Designing a nanobody against CutA

The target is the divalent-cation tolerance protein CutA from Candidatus Pantoea edessiphila: MSVIIVISTIPKQQADRIAKKLLESRLAACITLIPGVISYYFWDNKLQKTNEFQMLIKSDQINQERLLNLLREIHPYELPELLVIPIQYADEKYNVWLKECLTKIK

The starting binder is a 117-residue nanobody: DVQLVESGGGVVQPGGSLRLSCVASGYSISGLSLGWYRQAPGKEREKVAHINIFGEIYYADSAKGRFTISRDESKNTVYLQMNSLRPEDTAAYYCRAYNVDSLETYWGQGTLVTVSS

In silico complex, binder last:
């Protein structure tokens, strides 16, 4: 059973409520928000510079599909950044805590 | 379980308008991510418009500027206002809901829109 981090950039205005919804769903154990992120990219052949938050969403492979589905449904962007990083190693006690956060109903 | 019932489809001339309605039961639409999809004969079902639980709206390129999605929580209903209809808009239109609490997807039975040239 593998720990994952889902990476997604998000506007400041929606970051808090999306993080709360992800935790309430029990599909994520922890969301870290990194403020002050600047993204450069082309959209419709125009250079964009966007101030955002970077979400780091800690979860596991069992919940990956449902987590990504929920993110697609509540994310403010039409084409959100949704990248999954598998975690090679998680300390044993952290892994136990994470699994407990992801198991079922409170 | 969420149940969705679409209405408002019909036959219309090019340039005309129709308003589709989708009444949800079994759950408040305030907790549903709601969308309209369509499927023309021989084609894959495609998203037309979508409104999430936070009120953020998305349109397919084919719908932008012509279609408007909206919702009325007091009637537990989502709408698709379709203006400037074209023959290529002819399809079965389906209401879709994603329940953000149960993590389940629900579909209506569809309503047929025919735009005759």
């Amino acid at each position: 059973m593998s720990v994952i981090i889902v990476i997604s950039t998000i506007p400041k205005q929606q970051a808090d409520r999306i993080a709360k919804k992800l935790l309430e769903s029990r599909l994520a154990a922890c969301i870290t928000l990194i403020p002050g992120v600047i993204s450069y990219y082309f959209w419709d052949n125009k250079l964009q510079k966007t101030n955002e938050f970077q979400m780091l969403i800690k979860s596991d492979q069992i919940n990956q599909e449902r987590l990504l589905n929920l993110l697609r449904e509540i994310h403010p962007y039409e084409l959100p950044e949704l990248l999954v990083i598998p975690i090679q190693y998680a300390d044993e006690k952290y892994n136990v805590w994470l699994k407990e956060c992801l198991t079922k109903i409170k | 379980d969420v149940q969705l019932v679409e209405s408002g489809g019909g036959v219309v001339q090019p340039g005309g308008s129709l308003r589709l309605s989708c009444v949800a039961s079994g759950y408040s639409i305030s907790g549903l991510s709601l969308g309209w999809y369509r499927q023309a004969p021989g084609k894959e079902r495609e998203k037309v418009a979508h409104i999430n639980i936070f009120g953020e709206i998305y349109y397919a390129d084919s719908a932008k500027g012509r279609f408007t999605i909206s919702r009325d929580e007091s009637k537990n209903t989502v709408y698709l206002q379709m203006n400037s209809l074209r023959p290529e808009d002819t399809a079965a239109y389906y209401c879709r809901a994603y329940n953000v609490d149960s993590l389940e997807t629900y579909w209506g039975q569809g309503t047929l829109v025919t735009v005759s040239s």

Numbering is sequential along each chain, not by an antibody scheme. The target site combines helical residues (Gln14, Arg17, Ile18, Lys21, Arg66, Asn69, Leu70, Glu73, Ile74) with loop residues (Leu27 and His75 to Glu78). Every structure and binding effect here is a computed prediction, not a measurement. Each variant is built on the incumbent, the best design so far, and replaces it only by doing better. All swaps are in the binder.

1. Glu56 to Trp comes with Tyr98 to Gly. In CDR2, Glu56 hydrogen-bonds to target Gln14, pairs with Arg17 and touches Pro76; in CDR3, Tyr98 rests on target Leu70 and Glu73. Would these swaps strengthen the grip? Result: No, predicted binding stays roughly level. Trp56 lies against target Gln14, Ile18 and Pro76, while Gly98 only grazes Glu73. New packing may offset what is lost.

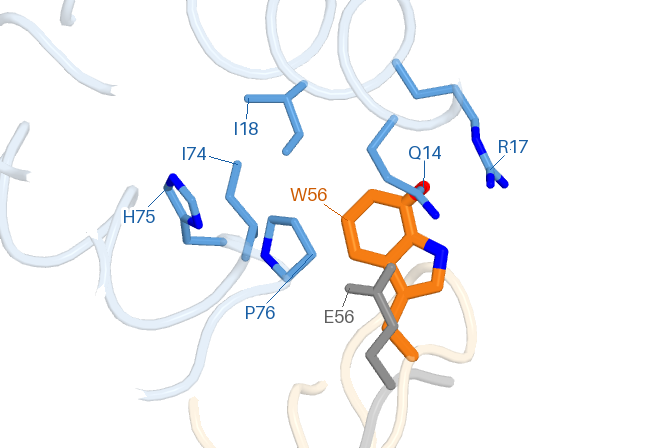
Glu56 to Trp near target Gln14, Arg17, Ile18 and Pro76, with the old side chain gray, the new one orange and target residues blue. Each close-up shows one of several predicted models, with close polar atoms joined by dashes; some don't hold up in repeat predictions, and the text doesn't count them.

2. Ser102 to Gly and Leu103 to Pro alter CDR3. Ser102 has no steady contact, while Leu103 nestles against target Leu27, Arg66 and Leu70. Should I expect a boost? Result: No, expect a steep decline. No reliable pose emerges. Flexible glycine beside rigid proline may reshape the loop.

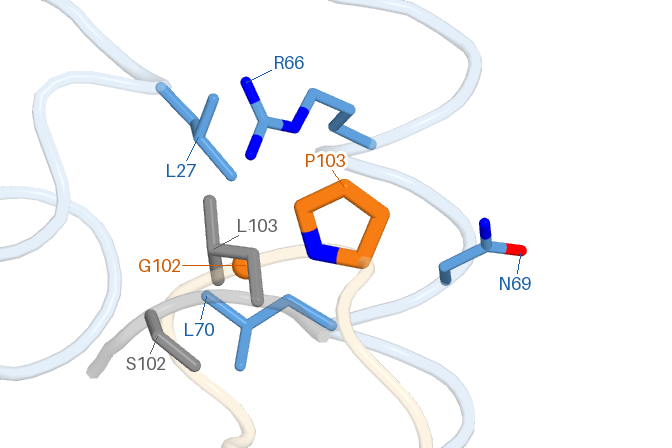
Leu103 to Pro and Ser102 to Gly, laid onto the incumbent's pose near target Leu27, Arg66 and Leu70.

3. Ser33 to Tyr joins Glu56 to Val and Leu103 to Trp. Ser33, in CDR1, hydrogen-bonds to target Glu73; Glu56 pairs with target Arg17, and Leu103 covers the Leu27 patch. Gain, loss or no change? Result: A large predicted loss. The model cannot place the binder confidently, perhaps because the bulky new rings crowd the interface.

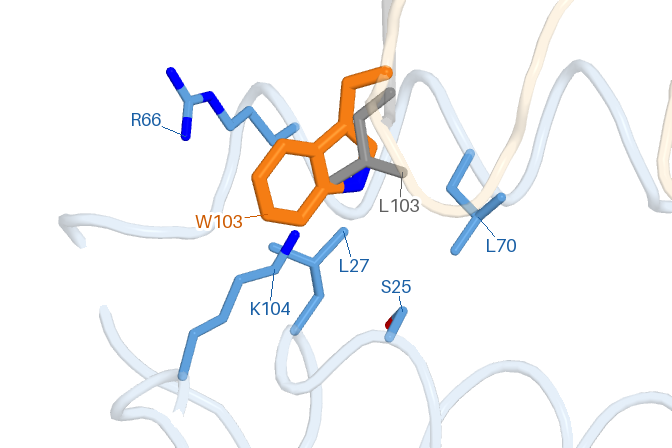
Leu103 to Trp near target Ser25, Leu27, Arg66 and Leu70.

4. Leu32 to Met accompanies Ser33 to Ala and Tyr98 to Phe. Leu32 has no steady contact; the other two both meet target Glu73. Does this sacrifice binding strength? Result: Yes, predicted strength falls. The swaps look mild, but the pose is uncertain and no contacts explain the drop.

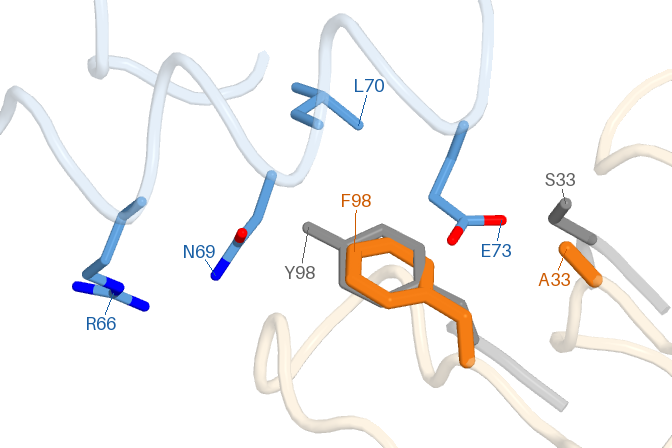
Tyr98 to Phe and Ser33 to Ala near target Leu70 and Glu73.

5. Here the swaps are Ser33 to Thr, Ile53 to Val and Tyr98 to Ala. Ile53, in CDR2, leans on target Ile74, and the others meet Glu73. Would they tighten the hold? Result: No, the modelled grip weakens. Thr33 bonds to the backbone of target Glu73, Val53 hardly reaches Ile74, and Ala98 misses Leu70. Binder Asn52 also loses its backbone bond to target Ile74. Thinner packing may contribute.

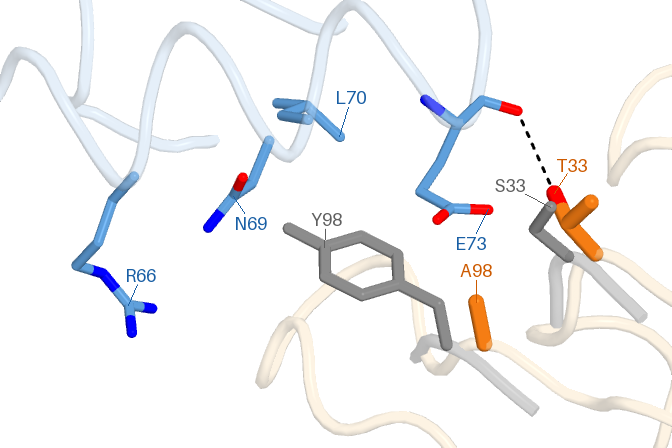
Tyr98 to Ala and Ser33 to Thr near target Leu70 and Glu73.

6. Tyr98 to Phe, Val100 to Thr and Thr105 to Val all lie in CDR3. Tyr98 covers target Leu70 and Glu73, Val100 touches Lys21 and Leu70, and Thr105 has no steady partner. Should I expect stronger binding? Result: Yes, a boost is predicted, and all three swaps enter the incumbent. Phe98 adds contact with target Asn69, while Val105 stays clear. Thr100 keeps target Leu70 and hydrogen-bonds to Lys21. Shaped like valine but bearing a hydroxyl, threonine plausibly suits this mixed surface, though no swap is isolated.

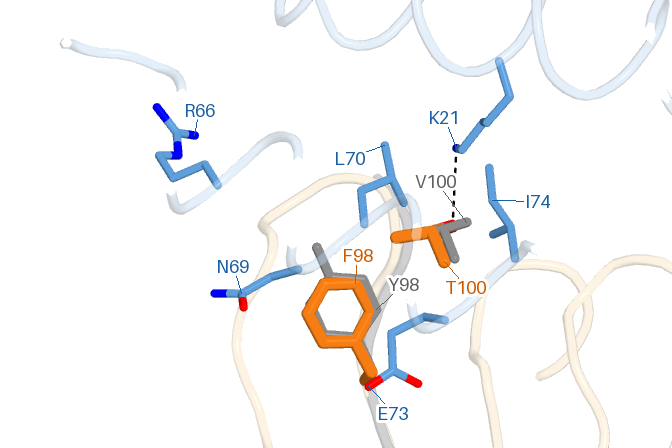
Tyr98 to Phe and Val100 to Thr near target Lys21, Asn69, Leu70 and Glu73.

7. Phe54 to Gln is paired with Leu103 to Tyr. Phe54, in CDR2, lies across target Arg17, Ile18 and Ile74; Leu103 meets Leu27, Arg66 and Leu70. Gain, loss or no change? Result: A predicted loss. Tyr103 adds target Ser25 and a backbone hydrogen bond to Asn69, but Gln54 finds no steady partner. The pose shifts and binder Asn52 lets go of target Ile74, so CDR2's losses probably outweigh CDR3's gains.

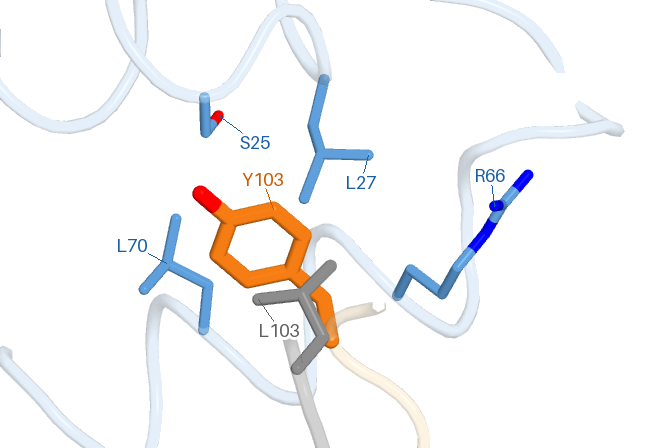
Leu103 to Tyr near target Ser25, Leu27, Arg66 and Leu70.

8. Ser33 to Asn comes with Ile53 to Phe and Phe54 to Asn. Ser33 bonds to target Glu73, Ile53 touches Lys21 and Ile74, and Phe54 covers Arg17, Ile18 and Ile74. Is strength sacrificed? Result: Yes, heavily, in the prediction. No dependable pose appears. Enlarging one hydrophobic residue while making its neighbor polar may spoil their joint fit.

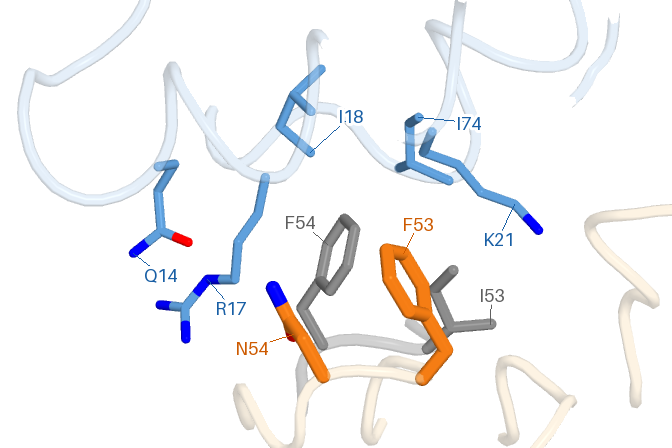
Phe54 to Asn and Ile53 to Phe near target Arg17, Ile18, Lys21 and Ile74.

9. Phe98 to Trp and Thr100 to Trp replace two residues that share target Leu70, with Thr100 also bonding to Lys21. Would they strengthen the grip? Result: No, the computed grip is far weaker. The binder's placement is uncertain; two indole rings may be too much for this space.

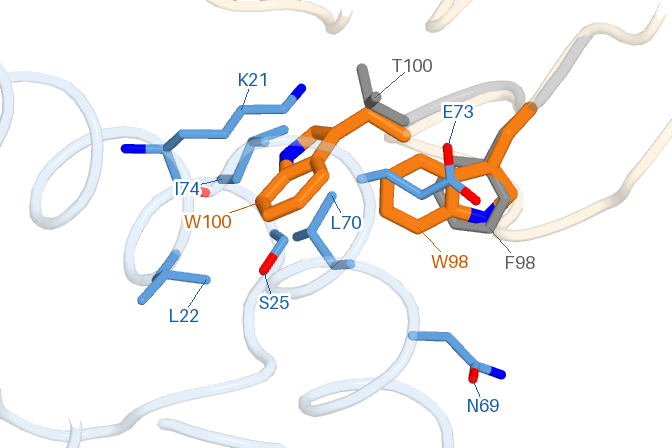
Thr100 to Trp and Phe98 to Trp, laid onto the incumbent's pose near target Lys21, Leu70 and Glu73.

10. Ile57 to Thr and Tyr58 to Ile alter CDR2. Ile57 has no steady contact, and in the incumbent Tyr58 touches target Glu78. Should I expect a boost? Result: Yes, one is predicted, and both swaps are kept. Ile58 still meets target Glu78, and Thr57 stays clear. Elsewhere, binder His50 now hydrogen-bonds to target Glu73, and binder Ser33 to that residue's backbone. The benefit may be indirect, through better seating around this glutamate.

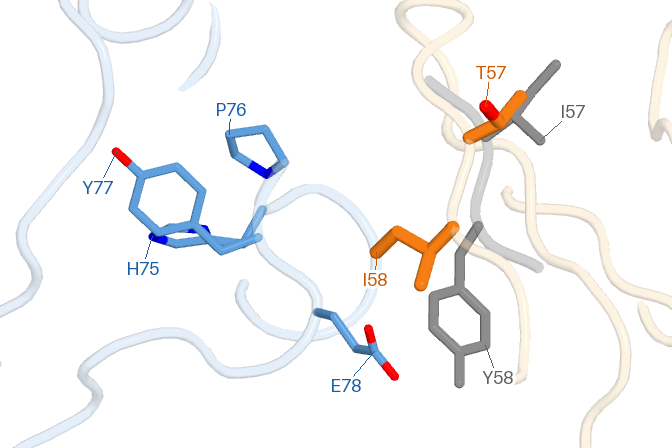
Tyr58 to Ile and Ile57 to Thr near target Pro76, Tyr77 and Glu78.

11. Asn52 to Lys joins Tyr59 to Leu and Thr100 to Pro. Asn52 bonds to the backbone of target Ile74, Tyr59 brushes Glu78, and Thr100 bonds to Lys21 through both backbone and side chain. Gain, loss or no change? Result: A large modelled loss. Lys52 reaches the backbone of target Arg72, His75 and Tyr77, and Leu59 still brushes Glu78. But Pro100 gives up the bonds to target Lys21, and binder His50 its bond to Glu73, losses that probably dominate.

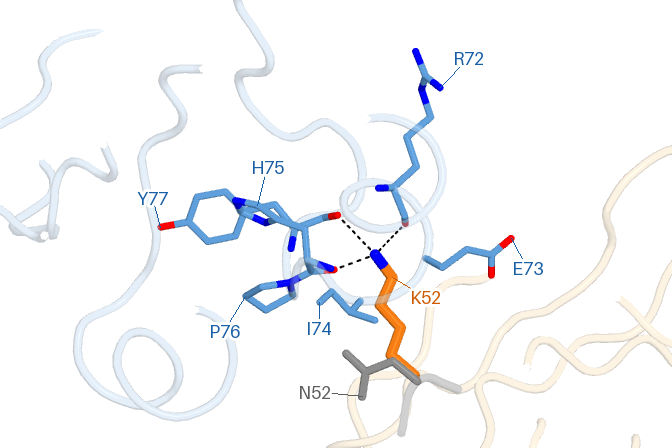
Asn52 to Lys near target Arg72, Ile74, His75 and Tyr77.

12. Phe54 to Tyr, Glu56 to Asp and Phe98 to Gly come together. Phe54 covers target Arg17 and Ile18; Glu56 engages Gln14, Arg17 and Pro76; Phe98 spans Asn69, Leu70 and Glu73. Does this cost strength? Result: Yes, predicted strength drops. Asp56 keeps its partners, but Tyr54 trades target Ile18 for a bond to Arg17's backbone. Gly98 scarcely reaches target Glu73, which binder His50 also releases. Glycine is tolerated in variant 1, so the combination may matter.

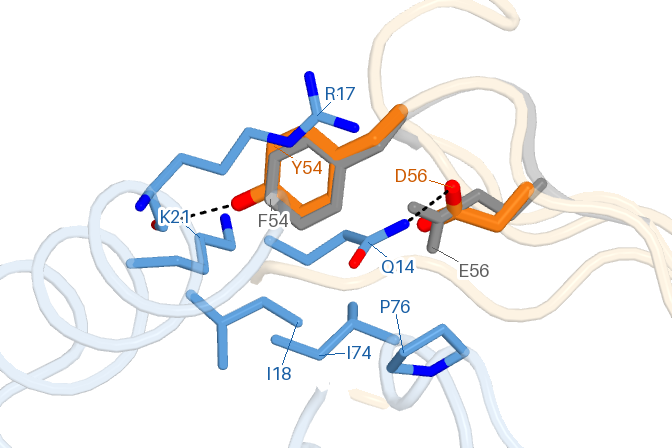
Glu56 to Asp and Phe54 to Tyr near target Gln14, Arg17, Ile18 and Pro76.

13. Ile53 to Arg accompanies Phe54 to Tyr and Leu103 to Met. Ile53 touches target Lys21 and Ile74, Phe54 covers Arg17 and Ile18, and Leu103 fills the Leu27 patch. Would these swaps improve the hold? Result: No, the predicted hold weakens sharply. No pose is trustworthy. The new arginine may be repelled by target Lys21 and Arg17.

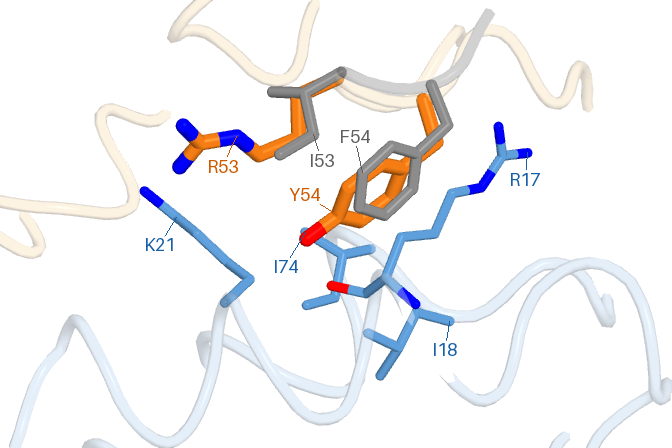
Phe54 to Tyr and Ile53 to Arg, laid onto the incumbent's pose near target Arg17, Lys21 and Ile74.

14. Ser33 to Thr comes with Phe98 to His and Thr100 to Pro. Ser33 and Phe98 meet target Glu73, while Thr100 holds Lys21. Should I expect a boost? Result: No, expect a large decline. The model settles on no clear pose. Proline, shared with variant 11, is a suspect, having neither a hydroxyl nor a backbone NH.

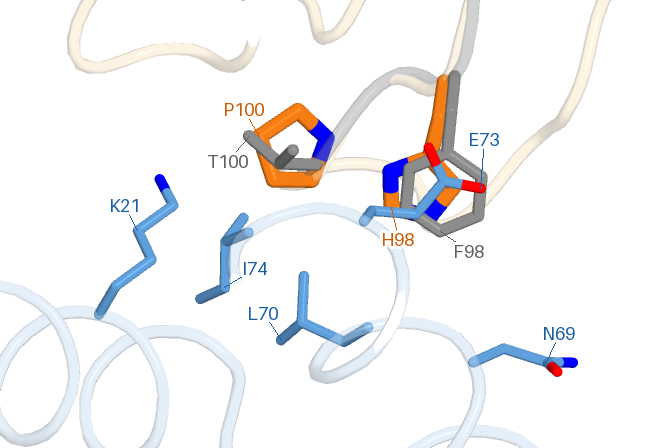
Thr100 to Pro and Phe98 to His near target Lys21, Leu70 and Glu73.

15. Ser33 to Ala joins Glu56 to Ser and Ser102 to Thr. Ser33 bonds to target Glu73, Glu56 engages Gln14, Arg17 and Pro76, and Ser102 has no steady partner. Gain, loss or no change? Result: A predicted gain, and all three swaps carry forward. Ala33 simply rests on target Glu73, Ser56 keeps only Pro76, and Thr102 stays clear. Binder Asn52 gains packing against target Ile74, and binder Ile58 against Pro76 and Tyr77. Closer seating may repay the lost polar bonds, though similar packing appears in variant 12 without a gain.

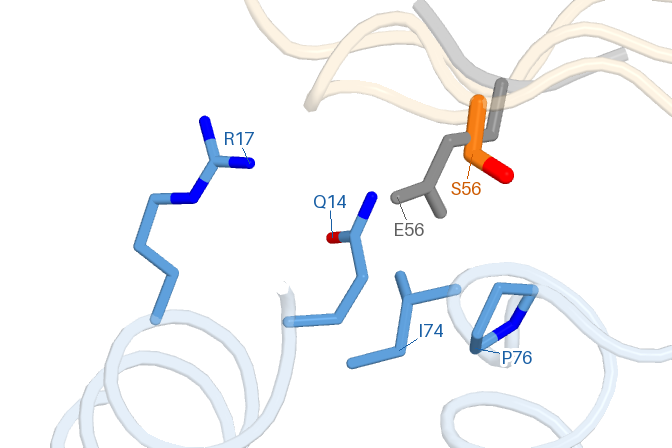
Glu56 to Ser near target Gln14, Arg17 and Pro76.

16. Gly55 to Asp comes with Ser56 to Asp and Phe98 to Tyr. Gly55 has no steady contact, Ser56 touches target Pro76, and Phe98 spans Asn69, Leu70 and Glu73. Is strength sacrificed? Result: No, predicted strength is about preserved, so the incumbent stays. Asp55 stays clear, and Asp56 restores the bonds to target Gln14 and Arg17. Tyr98 loses target Asn69 and binder Ile58 loses Pro76, so the effects may cancel.

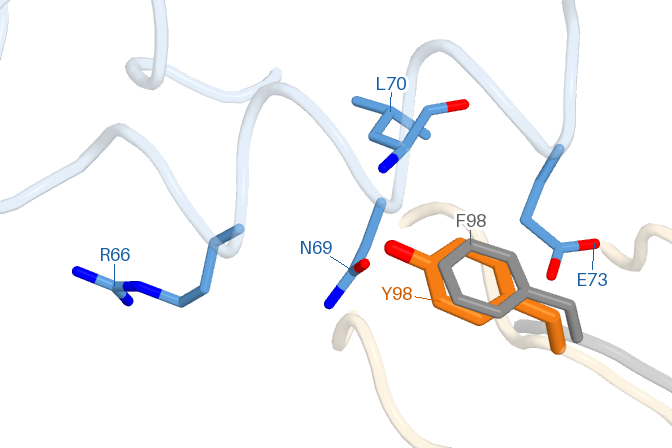
Phe98 to Tyr near target Asn69, Leu70 and Glu73.

The best design is variant 15, predicted to bind far better than the start and with a confidently modelled interface: DVQLVESGGGVVQPGGSLRLSCVASGYSISGLALGWYRQAPGKEREKVAHINIFGSTIYADSAKGRFTISRDESKNTVYLQMNSLRPEDTAAYYCRAFNTDTLEVYWGQGTLVTVSS

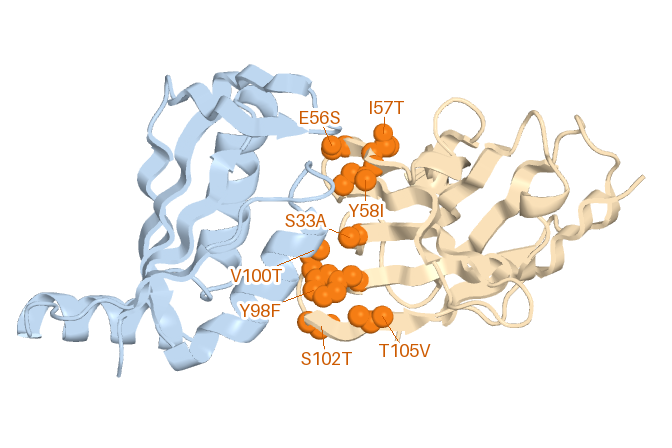
The final complex, with the target pale blue, the binder pale orange and side chains that differ from the start as orange spheres.

What does this target want? The predictions favor hydrophobic packing flanked by well-placed polar partners. Binder Ile53 and Phe54 cover target Arg17, Ile18, Lys21 and Ile74, while binder Leu103 covers target Leu27, Arg66 and Leu70. Every variant altering these three fares worse, though always alongside other swaps. Binder Phe98 spans target Asn69, Leu70 and Glu73, and tyrosine appears tolerable there.

Target Glu73 takes a salt bridge from binder Arg96 and a hydrogen bond from His50, with little Ala33 alongside. Target Lys21 pairs with binder Asp101 and the hydroxyl of Thr100. Binder Asn52 holds the backbone of target Ile74, and binder Ile58 lies along target Pro76 to Glu78. Serine suffices at binder position 56, whose salt bridge seems optional. Binder Asp61 remains near the like-charged target Glu78, an untested liability.

With the caution that no swap is tested alone, the predictions favor avoiding proline at binder positions 100 and 103, bulky rings at 33, 100 and 103, positive charge at 52 and 53, and polar replacements for Phe54.